Researcher: The target is the bacterial probable Fe(2+)-trafficking protein: MSRMVNCVKFKTEKEGLDLPPYPGKLGQRIYLEVSKQAWADWMKQQTMFINENRMSVMDPNAREFLEKEMKKFIFGE

The starting nanobody, numbered sequentially along its chain, is: QVKLEESGGGLVQAGGSLRLSCAASGSVSSIYKEGWFRQAPGKEREFVADIDYTKRKTYYADSVKGRFTIYRDNYKNTVYLQMNSLKPEDTAVYYCNAWPLDLLPDYWGQGTQVTVSS

Predicted starting complex, target first:
């Protein structure tokens, strides 16, 4: 039986992540509030952003953009 | 691949101090954040502190602000967590982790036990 969370994206109880998937306090929030499925959906969306915009993940501006889009996708912010 | 090894844990009286170390080895280029989480028995792993190398800032959980200090020794490729004014509530296994720039999987250490007696 895997760890369960009340997923903020799906608004229902779903299987959670095994460990924080993102650094810092935001990573702790994701760990506590975001399901494995919602995070996997975000990872697919992130890959699409990177490919379609030909982003370099080594660029700090790209990471900042991706973090903003992650917050919109997951939390509606 | 990066390997992280924590050390410096132990038993200490309330009000005391400890310094944890997280030594990184292997392919240690391109880490943009390093830090600490902790996990007490029966609780979820929680954020303690980290260093954001791209923003050149440190961040702390509210419960440890003013008592803990995170810093790096670039020569030893080691991150330290200085823990002062320790409380029994700080008792946990402390894990260091590192976050690579290239979206590769993060790295976690094996953990070091900190026990604070009253």
């Amino acid at each position: 039986m895997s760890r369960m969370v009340n997923c903020v994206k799906f608004k229902t109880e779903k299987e959670g992540l095994d460990l924080p998937p993102y650094p810092g306090k935001l990573g702790q929030r994701i760990y506590l509030e975001v399901s494995k499925q919602a995070w996997a959906d975000w990872m697919k969306q992130q890959t699409m952003f990177i490919n379609e915009n030909r982003m370099s993940v080594m660029d700090p501006n790209a990471r900042e953009f991706l973090e903003k889009e992650m917050k919109k996708f997951i939390f509606g912010e | 691949q990066v390997k992280l090894e924590e050390s410096g844990g132990g038993l200490v009286q309330a009000g005391g101090s400890l310094r944890l170390s997280c030594a990184a080895s292997g392919s240690v280029s391109s880490i943009y954040k390093e830090g600490w989480f902790r996990q007490a028995p029966g609780k979820e792993r929680e954020f303690v502190a980290d260093i954001d190398y791209t923003k050149r800032k440190t961040y702390y959980a509210d419960s440890v602000k003013g008592r803990f200090t995170i810093y790096r020794d670039n020569y030893k490729n080691t991150v330290y967590l200085q823990m002062n004014s320790l409380k029994p509530e700080d008792t946990a296994v402390y894990y260091c982790n590192a976050w690579p720039l290239d979206l590769l999987p993060d790295y976690w250490g094996q953990g070091t036990q900190v026990t604070v007696s009253s």

Modeller: All structures and changes in binding here are computed, and none is confirmed by measurement.

Researcher: After S30->G/Y32->I/D102->V, does the nanobody bind more or less avidly?

Modeller: Far less avidly, the prediction says. In the starting design, our template, CDR1's Y32 rests against target R63, while S30 grazes target M58 and CDR3's D102 brushes target V57 and M58. The variant cannot be placed reliably, so its contacts are unknown and no single mutation can be blamed.

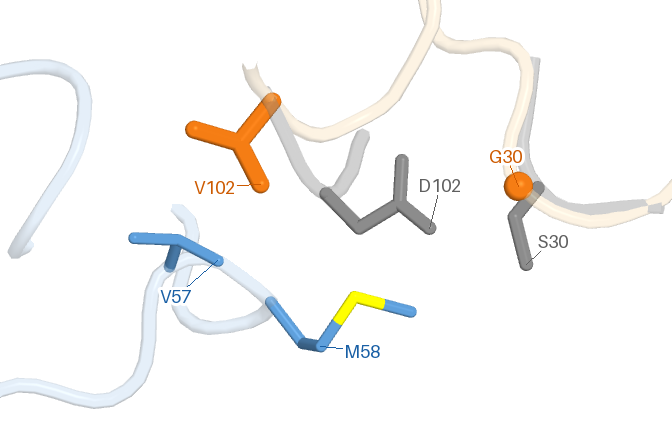
D102->V and S30->G overlaid on the template's pose near target V57 and M58, with old side chains gray, new ones orange and target residues blue. Each close-up shows one of several predicted models, with close polar atoms joined by dashes; the text goes by what most predictions agree on, which may be fewer bonds.

Researcher: Compared with the template, does S30->K/Y32->I/K33->R improve binding?

Modeller: No, predicted binding is on a par, so the template stays. Binder I32 still meets target R63, and R33 lies against target P23 as lysine did. Binder position 30 loses its faint touch on target M58, and L101 loses target R63. An aromatic ring at 32 appears dispensable.

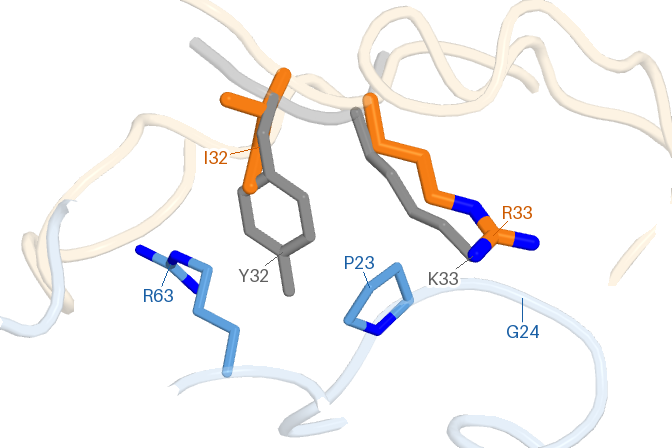
Y32->I and K33->R with target P23, G24 and R63.

Researcher: Is Y32->L/K33->V/L101->I beneficial, detrimental or neutral?

Modeller: Strongly detrimental in the model. The template's Y32 contacts target R63, its K33 target P23, and its CDR3 residue L101 target M58 and R63. No dependable complex emerges for the variant. Valine may be too short to replace lysine against the proline, but that mutation is not isolated.

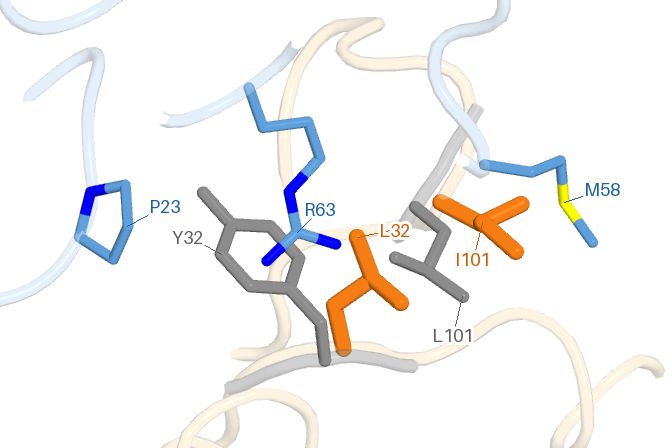
L101->I and Y32->L with target P23, M58 and R63.

Researcher: What consequence does K33->Y/D50->N/L103->S have for binding?

Modeller: Binding is predicted to become much weaker. Besides K33's contact with target P23, the template has a hydrogen bond from CDR2's D50 to the target G24 backbone, and CDR3's L103 against target V57. Asparagine removes a charge and serine gives up nonpolar surface. Either could matter, but the variant's position is too uncertain to tell.

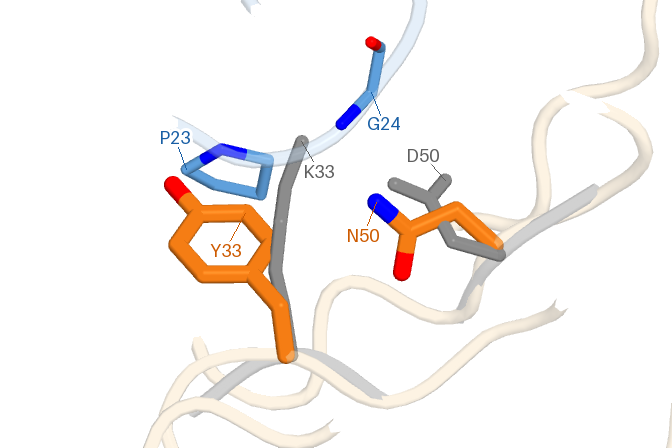
K33->Y and D50->N overlaid on the template's pose beside target P23 and G24.

Researcher: Does T54->E/D102->T/L103->I compromise recognition of the target?

Modeller: Yes, predicted recognition suffers badly, with no trustworthy binding mode. In the template, CDR2's T54 makes no lasting contact, D102 skims target V57 and M58, and L103 leans on V57. Both CDR3 replacements branch close to the backbone, which might alter the loop's shape, though the contacts cannot show this.

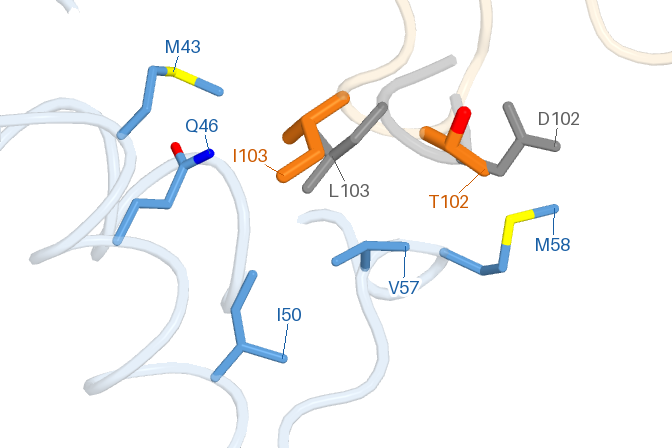
L103->I and D102->T overlaid on the template's pose, with target M43, Q46, I50, V57 and M58.

Researcher: Is binding more or less avid after K33->Y/L101->I/D102->T?

Modeller: Far less avid, according to the model. The template uses these positions to reach target P23, V57, M58 and R63, but the variant finds no convincing placement. Each mutation has already appeared in another strongly disfavored combination, so their effects remain entangled.

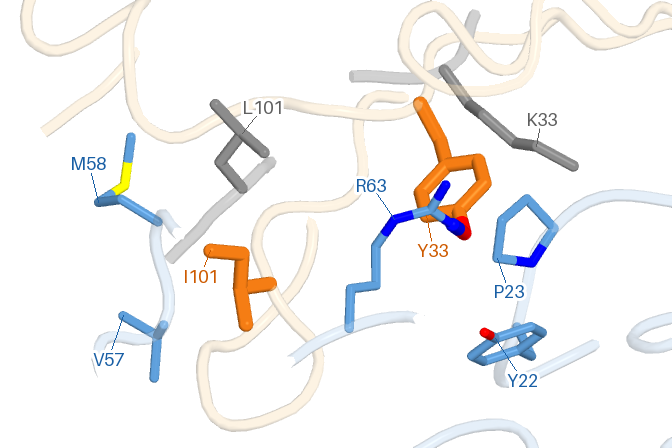
L101->I and K33->Y with target Y22, P23, V57, M58 and R63.

Researcher: Does Y32->R/L101->V/D106->Q improve on the template?

Modeller: No, predicted binding declines. Binder R32 still touches target R63, but now puts positive charge beside positive charge, a plausible penalty. The shorter binder V101 keeps target M58 and loses R63. In CDR3, D106 only grazes target P20, whereas Q106 hydrogen-bonds to its backbone. That gain does not rescue the combination.

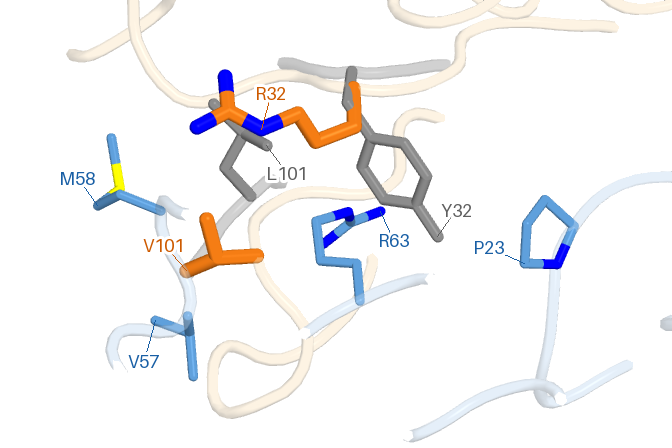
L101->V and Y32->R with target P23, V57, M58 and R63.

Researcher: Which label fits S30->T/W99->F/L103->F: beneficial, detrimental or neutral?

Modeller: Detrimental, by a large predicted margin. The template's W99, in CDR3, covers the target loop at P21, Y22 and P23. Its L103 meets target V57, and its S30 lightly touches target M58. The variant has no reliable pose. A rigid ring at 103 might crowd the site, but that is conjecture.

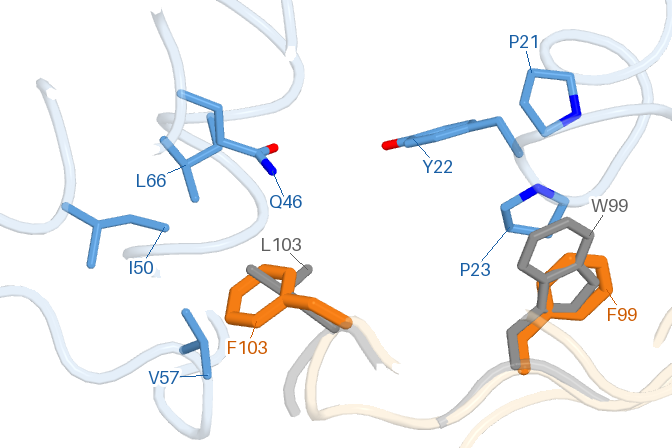
L103->F and W99->F overlaid on the template's pose, with target P21, Y22, P23, Q46, I50, V57 and L66.

Researcher: What does R56->G/L101->V/D106->L do to binding?

Modeller: Binding is predicted to become stronger, and this variant becomes the template. Where aspartate only brushed target P20, binder L106 lies across target P21, Y22 and P23. Those rings offer nonpolar surface that plausibly suits leucine better than a charge. Binder V101 again keeps target M58 without R63, and CDR2 position 56 makes no stable contact before or after.

Elsewhere, framework F37 gains target Q28 and framework E44 now nestles against target Y31. Binder W99 loses target P21, and binder D62 loses its salt bridge to target K25. L106 is the likeliest contributor, though it is not isolated.

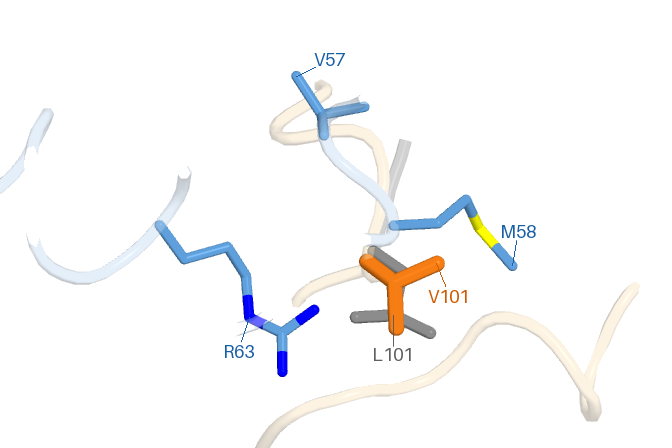
L101->V with target V57, M58 and R63.

Researcher: Is recognition compromised by Y32->L/D52->E/W99->F?

Modeller: No, predicted recognition improves, and these mutations join the template. Binder L32 contacts target R63 as tyrosine did, and F99 keeps tryptophan's contacts with target Y22 and P23. CDR2 position 52 has no persistent partner either way, so the contacts do not explain the gain. Y32->L and W99->F each appeared in a disfavored combination earlier, which shows how much accompanying mutations can matter.

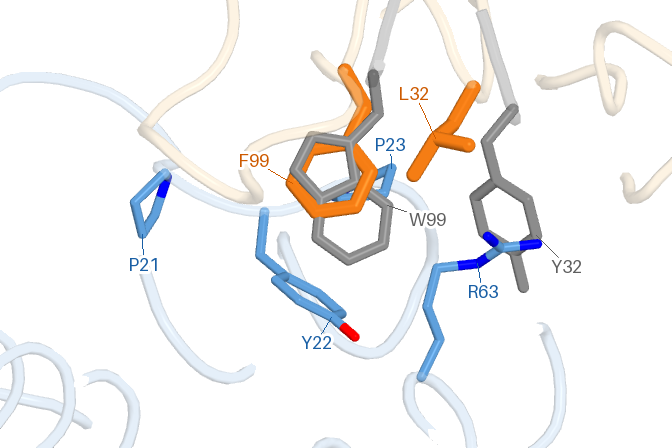
W99->F and Y32->L with target P21, Y22, P23 and R63.

Researcher: After E52->D/Y53->L/F99->W, is binding more or less avid?

Modeller: Apparently neither; predicted binding is about the same, and the template stays. Binder W99 meets target Y22 and P23 just as F99 does, while CDR2 positions 52 and 53 remain unengaged. Either ring seems to serve at 99. Reverting 52 and 99 with little effect hints that L32 helped in the previous step, although Y53->L clouds the comparison.

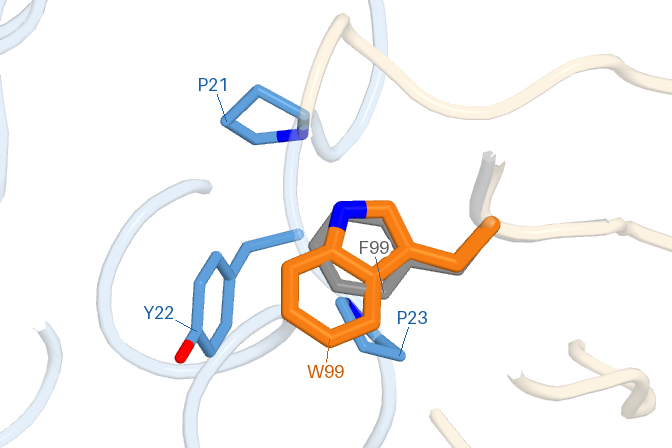
F99->W with target P21, Y22 and P23.

Researcher: Against the template, does D50->Y/F99->I/L106->I improve binding?

Modeller: No, predicted binding declines sharply, and the model cannot settle on a complex. All these positions face one target loop: binder D50 bonds to the G24 backbone, F99 covers Y22 and P23, and L106 spans P21 to P23. Replacing a small hydrogen-bond acceptor with a bulky ring while reshaping both nonpolar side chains may disrupt that fit.

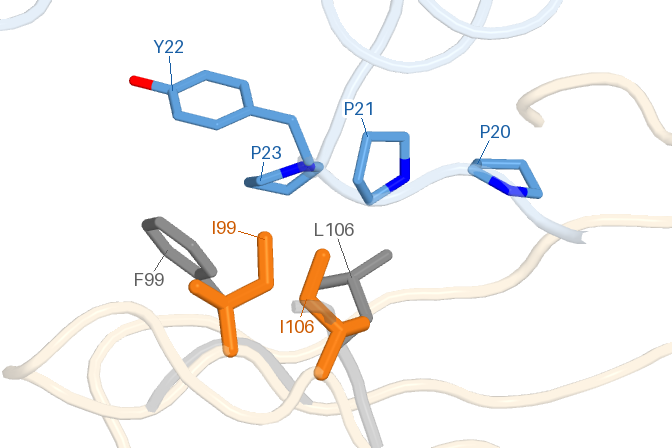
L106->I and F99->I overlaid on the template's pose, with target P20, P21, Y22 and P23.

Researcher: Would you label F99->L/D102->E/L106->D beneficial, detrimental or neutral?

Modeller: Heavily detrimental, as computed, with no credible placement to inspect. The variant removes the binder's ring beside target Y22 and P23, and restores a charge where L106 covers target P21 to P23. Both could weaken nonpolar packing. It also lengthens binder D102, which only skims target V57 in the template.

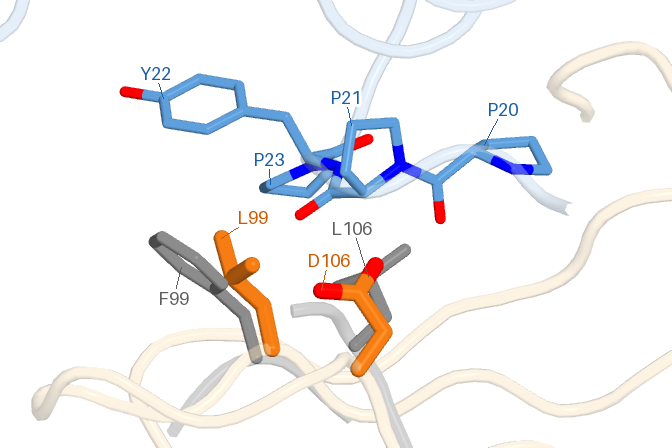
L106->D and F99->L overlaid on the template's pose, with target P20, P21, Y22 and P23.

Researcher: What is the consequence of L32->I/F99->L/V101->A?

Modeller: Binding is expected to become weaker. Binder I32 retains target R63, and A101 retains target M58, though with a smaller side chain. Binder L99 keeps target P23 but loses Y22, which suggests that an aromatic ring is better at reaching both.

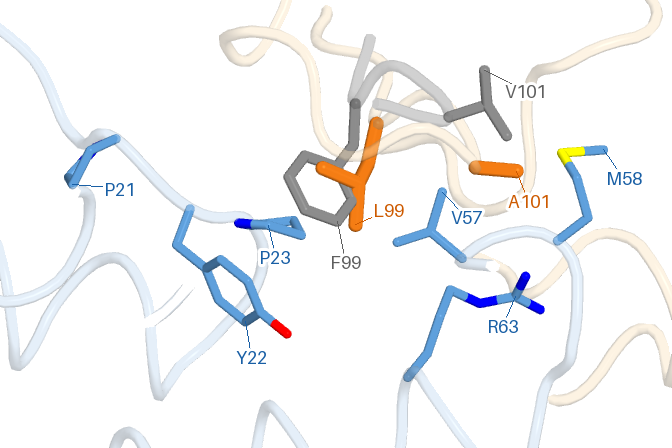
V101->A and F99->L with target P21, Y22, P23, V57, M58 and R63.

Researcher: Does F99->V/P105->Y/L106->M compromise recognition?

Modeller: Yes, predicted recognition is compromised. Binder V99, like leucine, holds target P23 and loses Y22. M106 preserves leucine's contacts with target P21 to P23. In CDR3, P105 grazes target P21 but Y105 has no lasting partner, and L103 loses target V57. Removing the proline may loosen CDR3, adding to the cost of the missing ring.

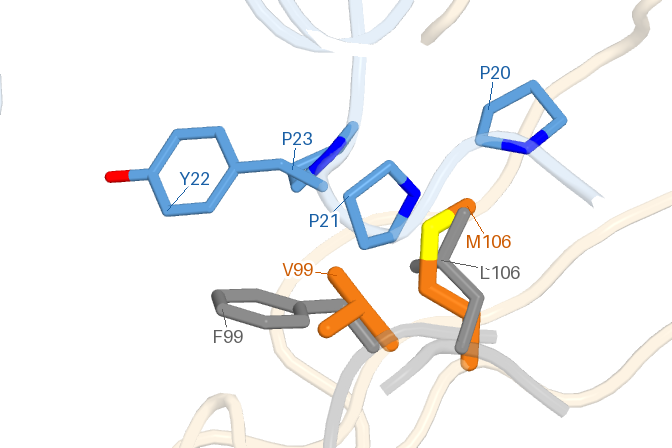
L106->M and F99->V with target P20, P21, Y22 and P23.

Researcher: With V101->F/L104->I/L106->T, does the nanobody bind more or less avidly?

Modeller: Much less avidly, the model suggests. Binder F101 keeps target M58 and regains R63, while CDR3's I104 loses leucine's faint contact with target M43. Where L106 sits firmly against target P21 to P23, the smaller, more polar T106 only brushes P20, P21 and Y22. Losing that nonpolar cover is a plausible cause, though not a proven one.

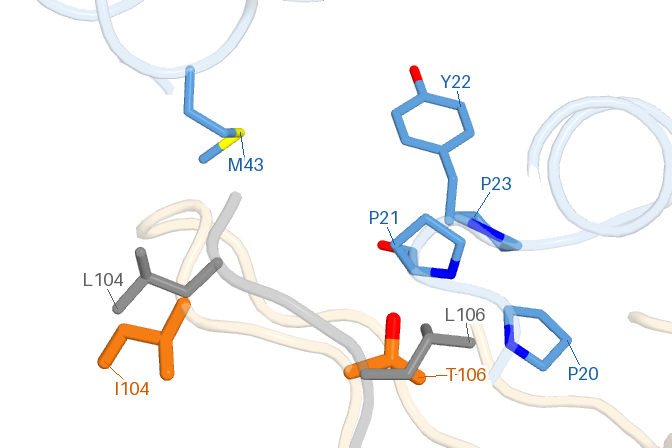
L106->T and L104->I with target P20, P21, Y22, P23 and M43.

Researcher: Which design is best overall?

Modeller: The template carrying Y32->L/D52->E/R56->G/W99->F/L101->V/D106->L. It has a confidently modelled interface and is predicted to bind far better than the start.

Its sequence is: QVKLEESGGGLVQAGGSLRLSCAASGSVSSILKEGWFRQAPGKEREFVADIEYTKGKTYYADSVKGRFTIYRDNYKNTVYLQMNSLKPEDTAVYYCNAFPVDLLPLYWGQGTQVTVSS

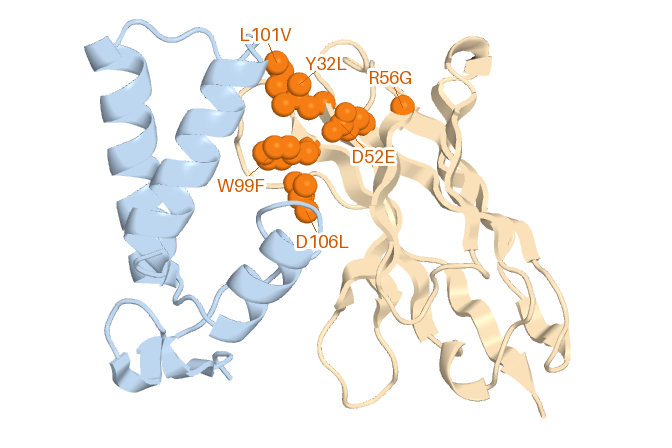
The whole final complex, with the target pale blue, the binder pale orange and side chains that differ from the start as orange spheres.

Researcher: What does this target want from a binder?

Modeller: The predictions favor nonpolar cover over the target's proline-rich loop, L19 to G24. That means leucine at binder 106 and an aromatic ring, phenylalanine or tryptophan, at 99. They also favor a long basic side chain at binder 33 against target P23, and keeping D50 for its hydrogen bond to the target G24 backbone.

On the neighboring surface, they favor an uncharged residue such as leucine at binder 32 against target R63, valine at 101 against target M58, and leucine at 103 against target Q46, V57 and R63.

The framework, never mutated here, carries much of the modelled interface. Binder F37, R45 and W108 together cover target L19 and P20, and F47 lies against target G24, K25 and Q28. Binder E44 forms a salt bridge with target R3 and a hydrogen bond with target Y31.

The predictions argue against positive charge at binder 32, nonaromatic residues at 99, and small polar or charged residues at 106. Every variant altering binder D50, D102 or L103 also fares far worse. Since the mutations always come in groups, these preferences are inferences from combinations.